An antibody Fv against a Rhodobacterales DUF4224 protein

The starting design is an antibody Fv, a VH paired with a VL, and it has no well-defined seat on its target, a DUF4224 domain-containing protein from Rhodobacterales. All structures and outcomes here are model predictions, and experiments might tell a different story.

Target: MAQGICRMTPVEVPVLELLMREREKALSPREWKFRLAGYGYEIRDVAGRQMVTKLPENTDLGFLPAQGC

Starting design: VH: EVKLDETGGGLVQPGRPMKLSCVASGFIDEYMYMNWVRQSPEKGLEWVAQIDSEEFNYETYYSDSVKGRFTISRDDSKSSVYLQMNNLRVEDMGIYYCTGKRGFYIYWGQGTSVTVSS VL: DVVMTQTPLSLPVSLGDQASISCRSSQSLDPELANFFFRWYLQKPGQSPKVLIYKASNRASGVPDRFSGSGSGTDFTLKISRVEAEDLGVYFCSQENPDSFTFGGGTKLEIK

A model of the two together, with the target as the first chain:
């Protein structure tokens, strides 16, 4: 375990892997969100945490893990 | 379903200003990227301007043909997007469409006509 | 700047014919980005453009299966297997990037 507390994510593993893979390719947060929109996902800031939403249904899938995990 | 309604077009003399408005209804929220696109017989469809969502601090982008003359803005509390057009030229004439994008989906308004004539 | 070159500019057909329209991008952008926001539209007189195909190959809701999109990267094709009267009008392609939105010049599909 990392040096802090990690929260488990309800985001399914295949989706989480996609989001993180595309984050690694992106040169900026704007490009990352642009890429995710292409796969039908959106990342929103909700009270300092990042919520993953499936589009166009606007179905919240869950928060991303906190940094440091 | 998102519906977009443009207003504010009409006849204007070269060098004068005009302001276009776009009101969104349906599933509009502060997460949509909003654009203006215009259409003329000479140049076809041309992108004009984009304004980002609140998450990206409402950053704006312009085509080279309008930079310094046009300003895009939005007011999410009114579900509205605006295009302030200054120093209009004859080549700015056309039908102006408001578009909204969320994910890979895009929504178009019905357009408002701008005629620039002396 | 990205330029979208669309051919042909005019496509006369008889009803029931196959039709094929090409669109080529002047730049070879990231292939995934190039396809995500590549779209085909049909515009009928007095109307705004209506999306036919998104993501290069996905038909929009209510679009008949006689329409198909293909291609990737810089070369894209729209095919209509059997042209019907409601298919007549002007077809546009477009491609979106993070900071730009570019359209083809249009193809008028019309009766011979």
């Amino acid at each position: 375990m990392a040096q802090g507390i990690c929260r488990m994510t309800p985001v399914e593993v295949p989706v989480l892997e996609l989001l993180m893979r595309e984050r690694e390719k992106a040169l900026s947060p704007r490009e990352w969100k642009f890429r995710l929109a292409g796969y039908g996902y959106e990342i929103r800031d909700v009270a300092g945490r990042q919520m993953v939403t499936k589009l166009p249904e606007n179905t919240d899938l869950g928060f991303l893990p906190a940094q440091g995990c | 379903e998102v519906k977009l309604d443009e207003t504010g077009g009409g006849l204007v003399q070269p060098g004068r200003p005009m302001k276009l408005s776009c009101v969104a209804s349906g599933f509009i929220d502060e997460y949509m990227y909003m654009n203006w696109v215009r259409q003329s017989p000479e140049k076809g469809l041309e992108w004009v301007a984009q304004i980002d969502s609140e998450e990206f601090n409402y950053e704006t982008y312009y085509s080279d043909s309008v930079k310094g003359r046009f300003t895009i803005s939005r007011d999410d509390s009114k579900s509205s997007v605006y295009l302030q057009m200054n120093n209009l030229r004859v080549e700015d004439m056309g039908i102006y469409y408001c578009t909204g994008k969320r994910g890979f989906y895009i929504y178009w308004g019905q357009g408002t006509s701008v005629t620039v004539s002396s | 700047d990205v330029v979208m070159t669309q051919t042909p500019l005019s496509l006369p057909v008889s009803l029931g014919d196959q039709a094929s329209i090409s669109c080529r991008s002047s730049q070879s952008l990231d292939p995934e980005l190039a396809n995500f926001f590549f779209r085909w539209y049909l515009q009928k007189p007095g109307q705004s453009p209506k999306v036919l195909i998104y993501k290069a190959s996905n038909r929009a809701s209510g679009v008949p299966d006689r329409f198909s999109g293909s291609g990737s990267g810089t070369d894209f094709t729209l095919k209509i297997s059997r042209v019907e009267a409601e298919d007549l009008g002007v077809y546009f392609c477009s491609q979106e990037n993070p900071d730009s939105f570019t359209f083809g010049g249009g193809t008028k599909l019309e009766i011979k």

Numbering runs sequentially along each chain, without an antibody numbering scheme. Each mutant is made from the incumbent, the best design so far, and judged against it.

The first mutant, VH R102P, is a poorer predicted binder than the start. Proline removes a positive charge and constrains the CDR-H3 backbone, but neither design docks convincingly, so no contact explains the drop.

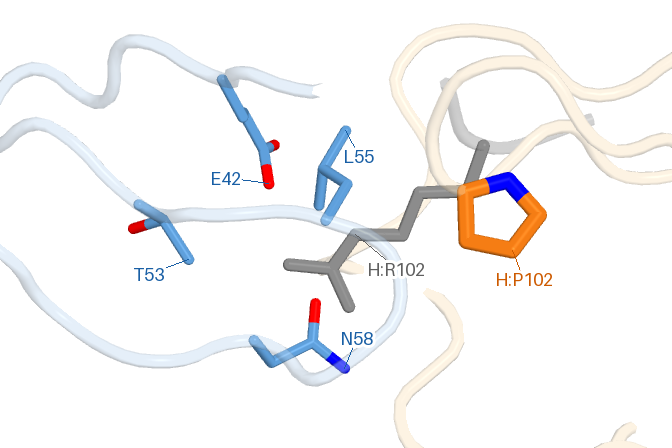
VH R102P with target E42, T53, L55 and N58, showing the old side chain in gray, the new one in orange and target residues in blue. Only one of the repeated predictions is pictured each time, with dashes for its possible hydrogen bonds; the text goes by what most predictions agree on, which may be fewer bonds.

VL F37I, in CDR-L1, is expected to hurt. A branched aliphatic side chain replaces a flat ring, and the Fv's placement remains uncertain.

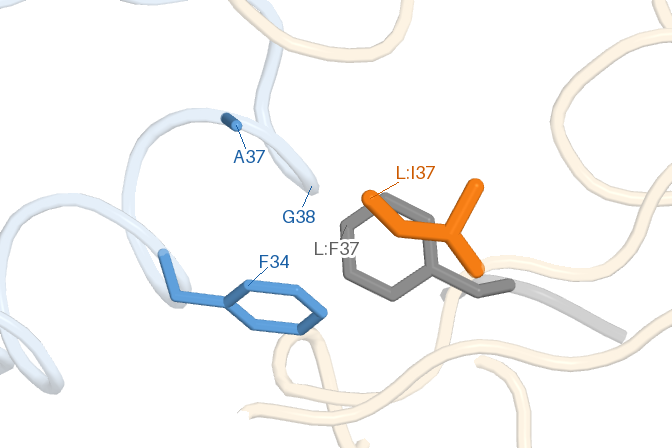
VL F37I with target F34, A37 and G38.

Pairing VH K101D with VL F37R lowers predicted affinity. One swap reverses a charge in CDR-H3 and the other adds a charge to CDR-L1. There is no reliable interface to inspect, and their effects cannot be separated.

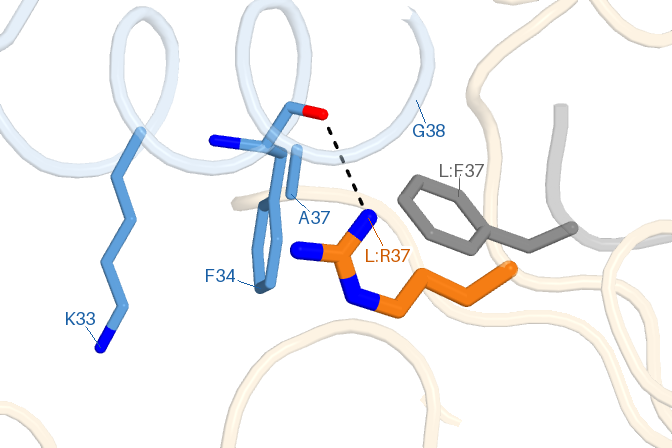
VL F37R with target K33, F34, A37 and G38.

VH G103A together with VL K55D gives a poorer predicted binder. Alanine restricts a flexible point in CDR-H3 and aspartate reverses a CDR-L2 charge, but with the docking unresolved the cause is unclear.

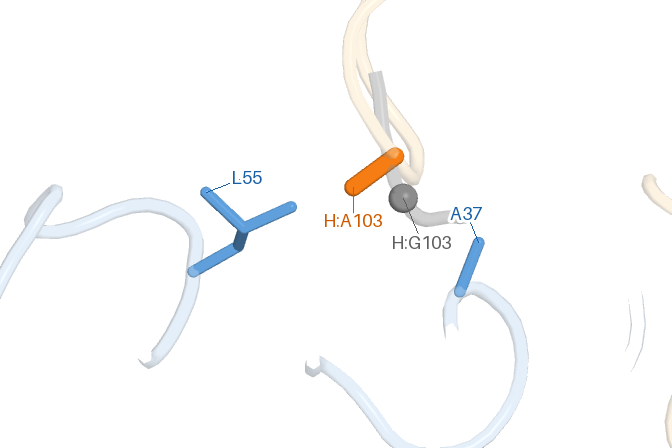
VH G103A with target A37 and L55.

With VL F37E, predicted affinity is lower. An acid serves no better than the ring, and again the Fv finds no definite position. The start remains the incumbent.

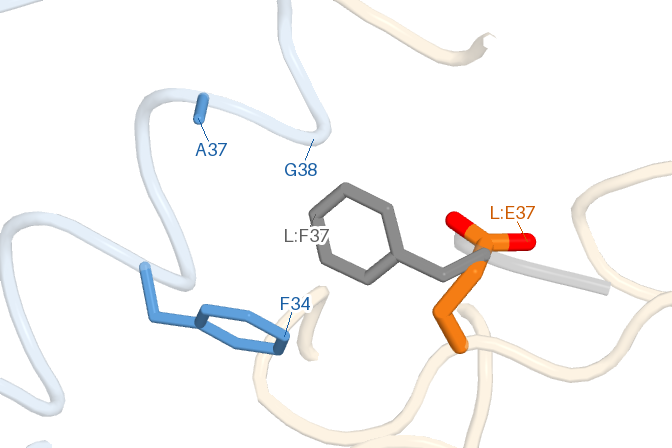
VL F37E with target F34, A37 and G38.

VL N97T, in CDR-L3, is a better predicted binder and becomes the incumbent. The Fv now takes up a defined position, with CDR-H2 against target R30 and K33, CDR-L1 along the helical stretch from target F34 to Y39, and CDR-H3 reaching target L55 and P56. The threonine itself only grazes target F34, which hardly explains the gain. Its branched side chain may help by shaping the loop.

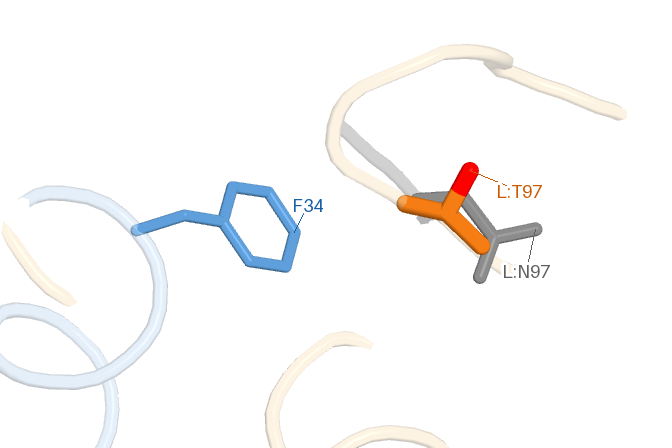
VL N97T with target F34.

The mutant combining VH D52Q and VH R102W is a much poorer predicted binder. In the incumbent, VH D52 forms a salt bridge with target R30, while VH R102 lies against target L55 and hydrogen-bonds to target N58. Glutamine gives up the charge, tryptophan brings a rigid, bulky ring, and the defined docking disappears. Either swap could be responsible.

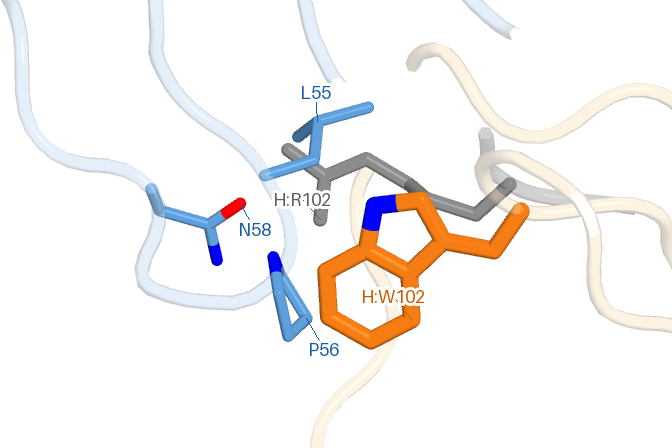
VH R102W, laid onto the incumbent's pose, with target L55, P56 and N58.

VH K101W is expected to hurt badly. The lysine makes only glancing contact with target F34, yet with tryptophan the Fv no longer settles on the target. Perhaps the large ring crowds its neighbors or distorts CDR-H3.

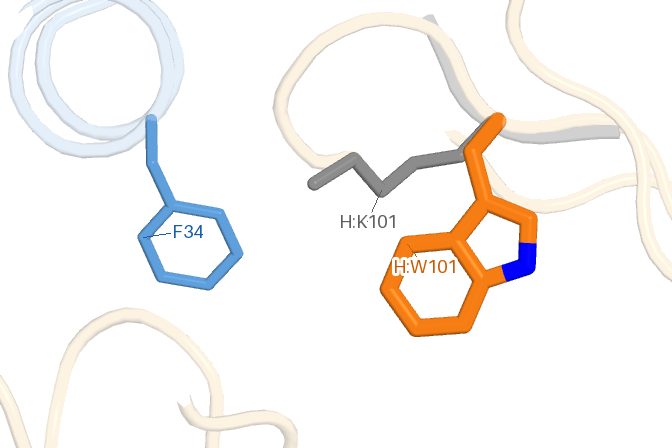
VH K101W, laid onto the incumbent's pose, with target F34.

Predicted affinity is far lower with VL F36Y. The phenylalanine rests against target G38 and Y39, and adding just a hydroxyl leaves the complex without a reliable arrangement. The fit may allow no extra length here, though the contacts alone do not establish that.

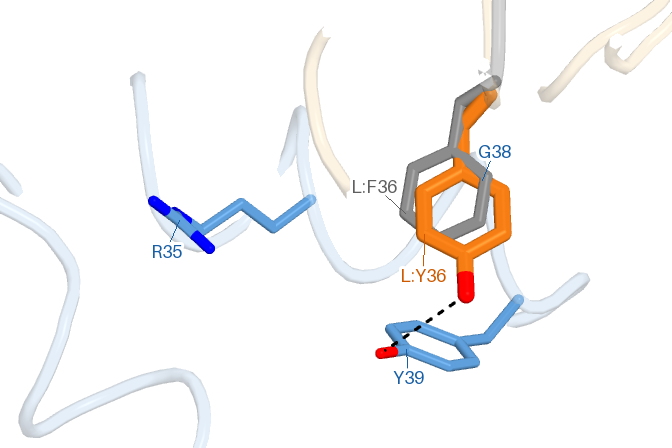
VL F36Y with target R35, G38 and Y39.

VH E55K with VL E32L makes a far poorer predicted binder. VH E55 has a salt bridge to target K33 and leans on target R44. VL E32 has a salt bridge to target K25 and a hydrogen bond to target Y39. Each also sits near a target acid, D45 and E22 respectively, but removing those like-charge pairings does not save the docking. The salt bridges plausibly matter more, although neither swap is tested alone.

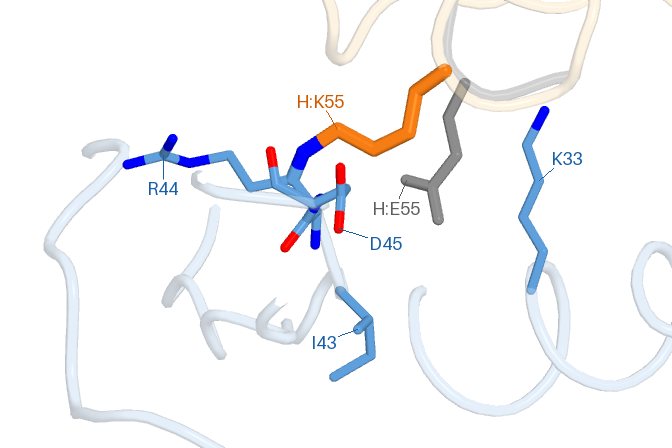
VH E55K with target K33, I43, R44 and D45.

VL F37L sharply lowers predicted affinity. The phenylalanine covers target F34, A37 and G38, whereas the leucine mutant has no dependable placement. Alanine and glycine leave a shallow patch on the helix that a flat ring can cover well. Since isoleucine and glutamate also fare worse here on the starting design, I infer that the ring's shape matters beyond simple hydrophobicity.

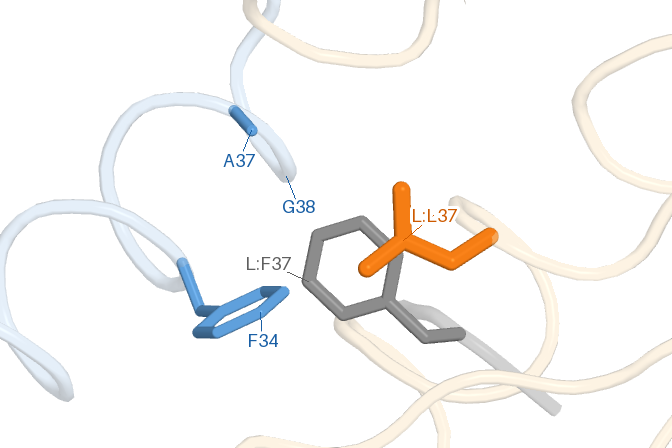
VL F37L with target F34, A37 and G38.

Together, VH Q50Y and VL E96W are expected to hurt a great deal. VH Q50 hydrogen-bonds to target R30 and VL E96 lies against target F34. With large aromatics at both positions the docking is lost, possibly through crowding at the center of the site.

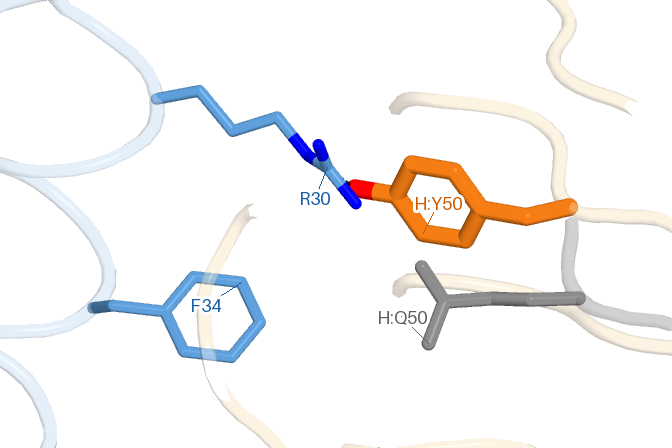
VH Q50Y with target R30 and F34.

VH Y105F plus VL T97Y yields a poorer predicted binder. VH Y105 sits against target P56 and VL T97 brushes target F34, while the mutant's position is uncertain. One swap only removes a hydroxyl and the other replaces the threonine that first gave a defined complex. The latter is the natural suspect, but this pair cannot prove it.

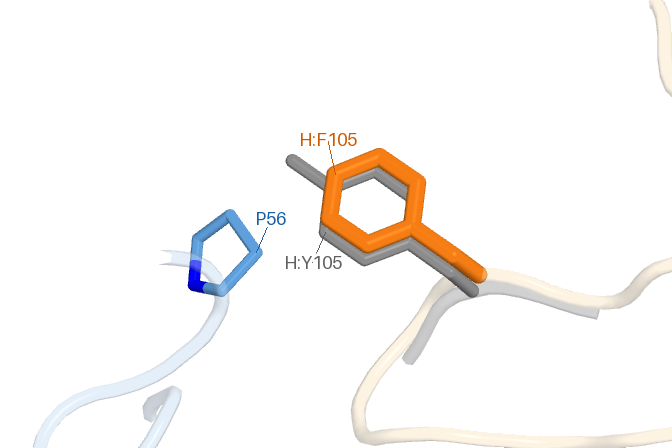
VH Y105F, laid onto the incumbent's pose, with target P56.

VH R102L leaves predicted affinity about the same. Arginine's close contact with target L55 and hydrogen bond to target N58 give way to light touches on target E42, R44 and L55. Elsewhere, VH Y31 and VH Y61 lose their hydrogen bonds to target R44 and R30 respectively, and VH E55 slips off target R44. The contacts do not explain why this costs so little, but arginine appears dispensable in this background. The VL N97T design stays the incumbent.

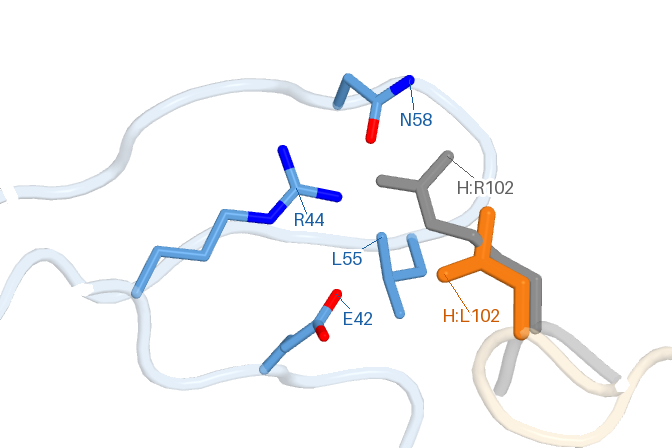
VH R102L with target E42, R44, L55 and N58.

VH F104Y is expected to help, and it is carried forward. Phenylalanine only skims target A37, G38 and G40, while tyrosine settles against G40, in the loop after the helix. Glycine leaves the backbone accessible, which may suit a ring with a polar tip. VH Y33 and VH K101 also close onto target F34 as VL L33 leaves it, and VH S53 gains a hydrogen bond to target K33, so the benefit may come partly from a wider reseating.

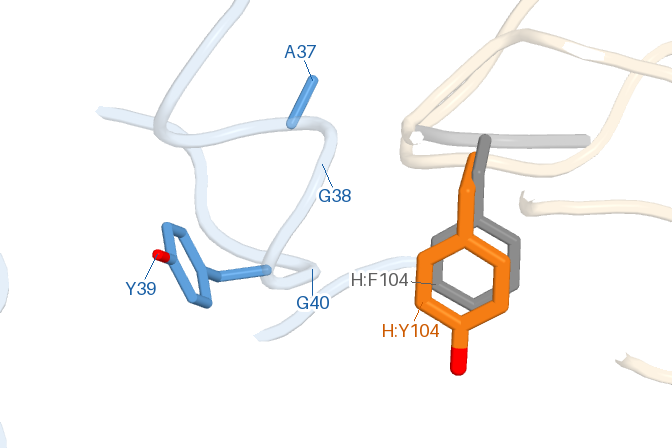
VH F104Y with target A37, G38, Y39 and G40.

On this new incumbent, VH K101W is a much poorer predicted binder. The lysine now lies firmly against target F34, and tryptophan again unsettles the whole complex. The same result in both backgrounds suggests that a slender, flexible side chain fits where a broad ring does not.

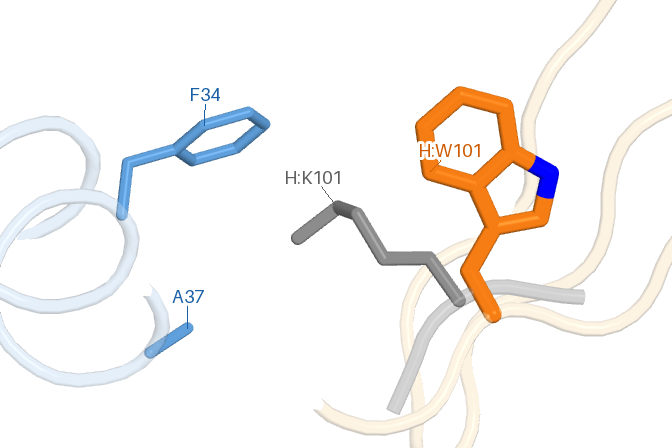
VH K101W, laid onto the incumbent's pose, with target F34 and A37.

With VL L33I and VL F36N, predicted affinity is higher, and both swaps are kept. Isoleucine retains leucine's contact with target R35. Asparagine stays against target G38 but gives up the ring's contact with target Y39. VL D30 moves onto target R35, while VH Y33 leaves target K33 and F34, and VH Q50 loses its hydrogen bond to target R30. Given the tyrosine result, VL position 36 may prefer a compact side chain, but neither swap can take the credit alone.

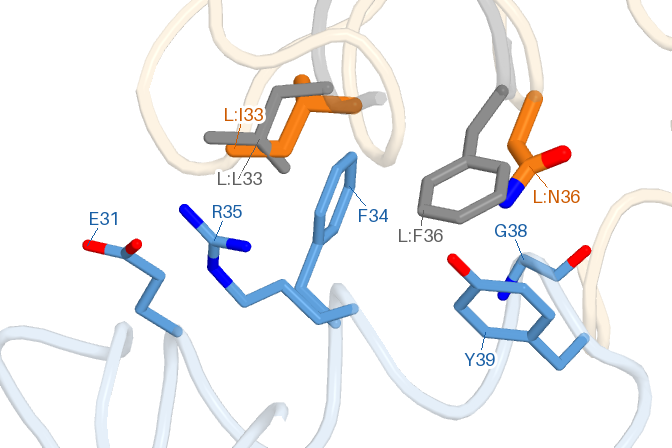
VL F36N and VL L33I with target E31, F34, R35, G38 and Y39.

VH Y105F with VL L29D produces a better predicted binder, which replaces the incumbent. Phenylalanine lies against target P56 as tyrosine did, so that contact needs no hydroxyl. VL position 29 has no persistent target contact before or after. VH E55 and VH F56 gain close contacts with target K33 and P29 respectively, and VH R102 gains a salt bridge to target E42. In exchange, VL D30 loosens against target R35, VL E32 loses its salt bridge to target K25, and VL P98 leaves target E31. The gain looks indirect and cannot be assigned to either swap, though it adds to the suspicion that VL T97Y caused the earlier pair's loss.

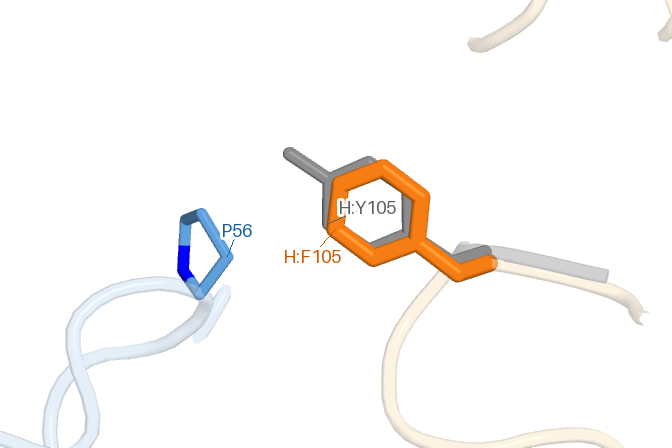
VH Y105F with target P56.

This mutant is the best design overall, carrying VH F104Y and Y105F with VL L29D, L33I, F36N and N97T. It is a far better predicted binder than the start, although its interface is modelled with only moderate confidence.

Final design: VH: EVKLDETGGGLVQPGRPMKLSCVASGFIDEYMYMNWVRQSPEKGLEWVAQIDSEEFNYETYYSDSVKGRFTISRDDSKSSVYLQMNNLRVEDMGIYYCTGKRGYFIYWGQGTSVTVSS VL: DVVMTQTPLSLPVSLGDQASISCRSSQSDDPEIANNFFRWYLQKPGQSPKVLIYKASNRASGVPDRFSGSGSGTDFTLKISRVEAEDLGVYFCSQETPDSFTFGGGTKLEIK

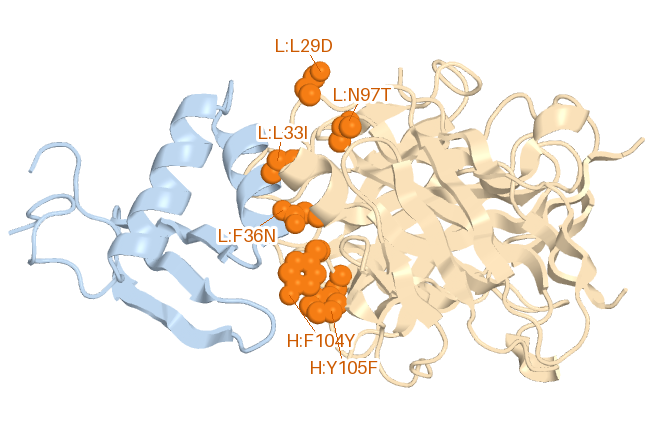
The final complex, with the target in pale blue, the Fv in pale orange and side chains that differ from the start as orange spheres.

The predictions favor a binder that covers the target's helical face around F34, A37 and G38 and surrounds it with acids. The best-supported requirement is phenylalanine at VL 37, over that patch, with VL E96 and VL P98 also against target F34. Beside it, a compact VL N36 hydrogen-bonds to the backbone of target G38, and VL I33 rests on target R35 and Y39. Threonine is favored at VL 97, probably for loop shape.

The acids meet the target's basic residues: VH D52 pairs with R30, VH E55 with K33, VL D30 with K25 and R35, and VL E32 with R21. Their individual worth is untested, and both of those VL acids also lie near target E22. Aromatics fill out the rim, with VH Y31 on target R44, VH F56 and Y61 around target R30, VH Y104 over target G38 and G40, and VH F105 on target P56. VH R102 reaches target E42, L55 and N58, although leucine does about as well in an earlier background.

The predictions argue against replacing the ring at VL 37, and against tyrosine at VL 36 or tryptophan at VH 101. More tentatively, since the evidence comes from paired swaps, they disfavor removing the salt-bridging acids or adding bulky aromatics around target R30 and F34.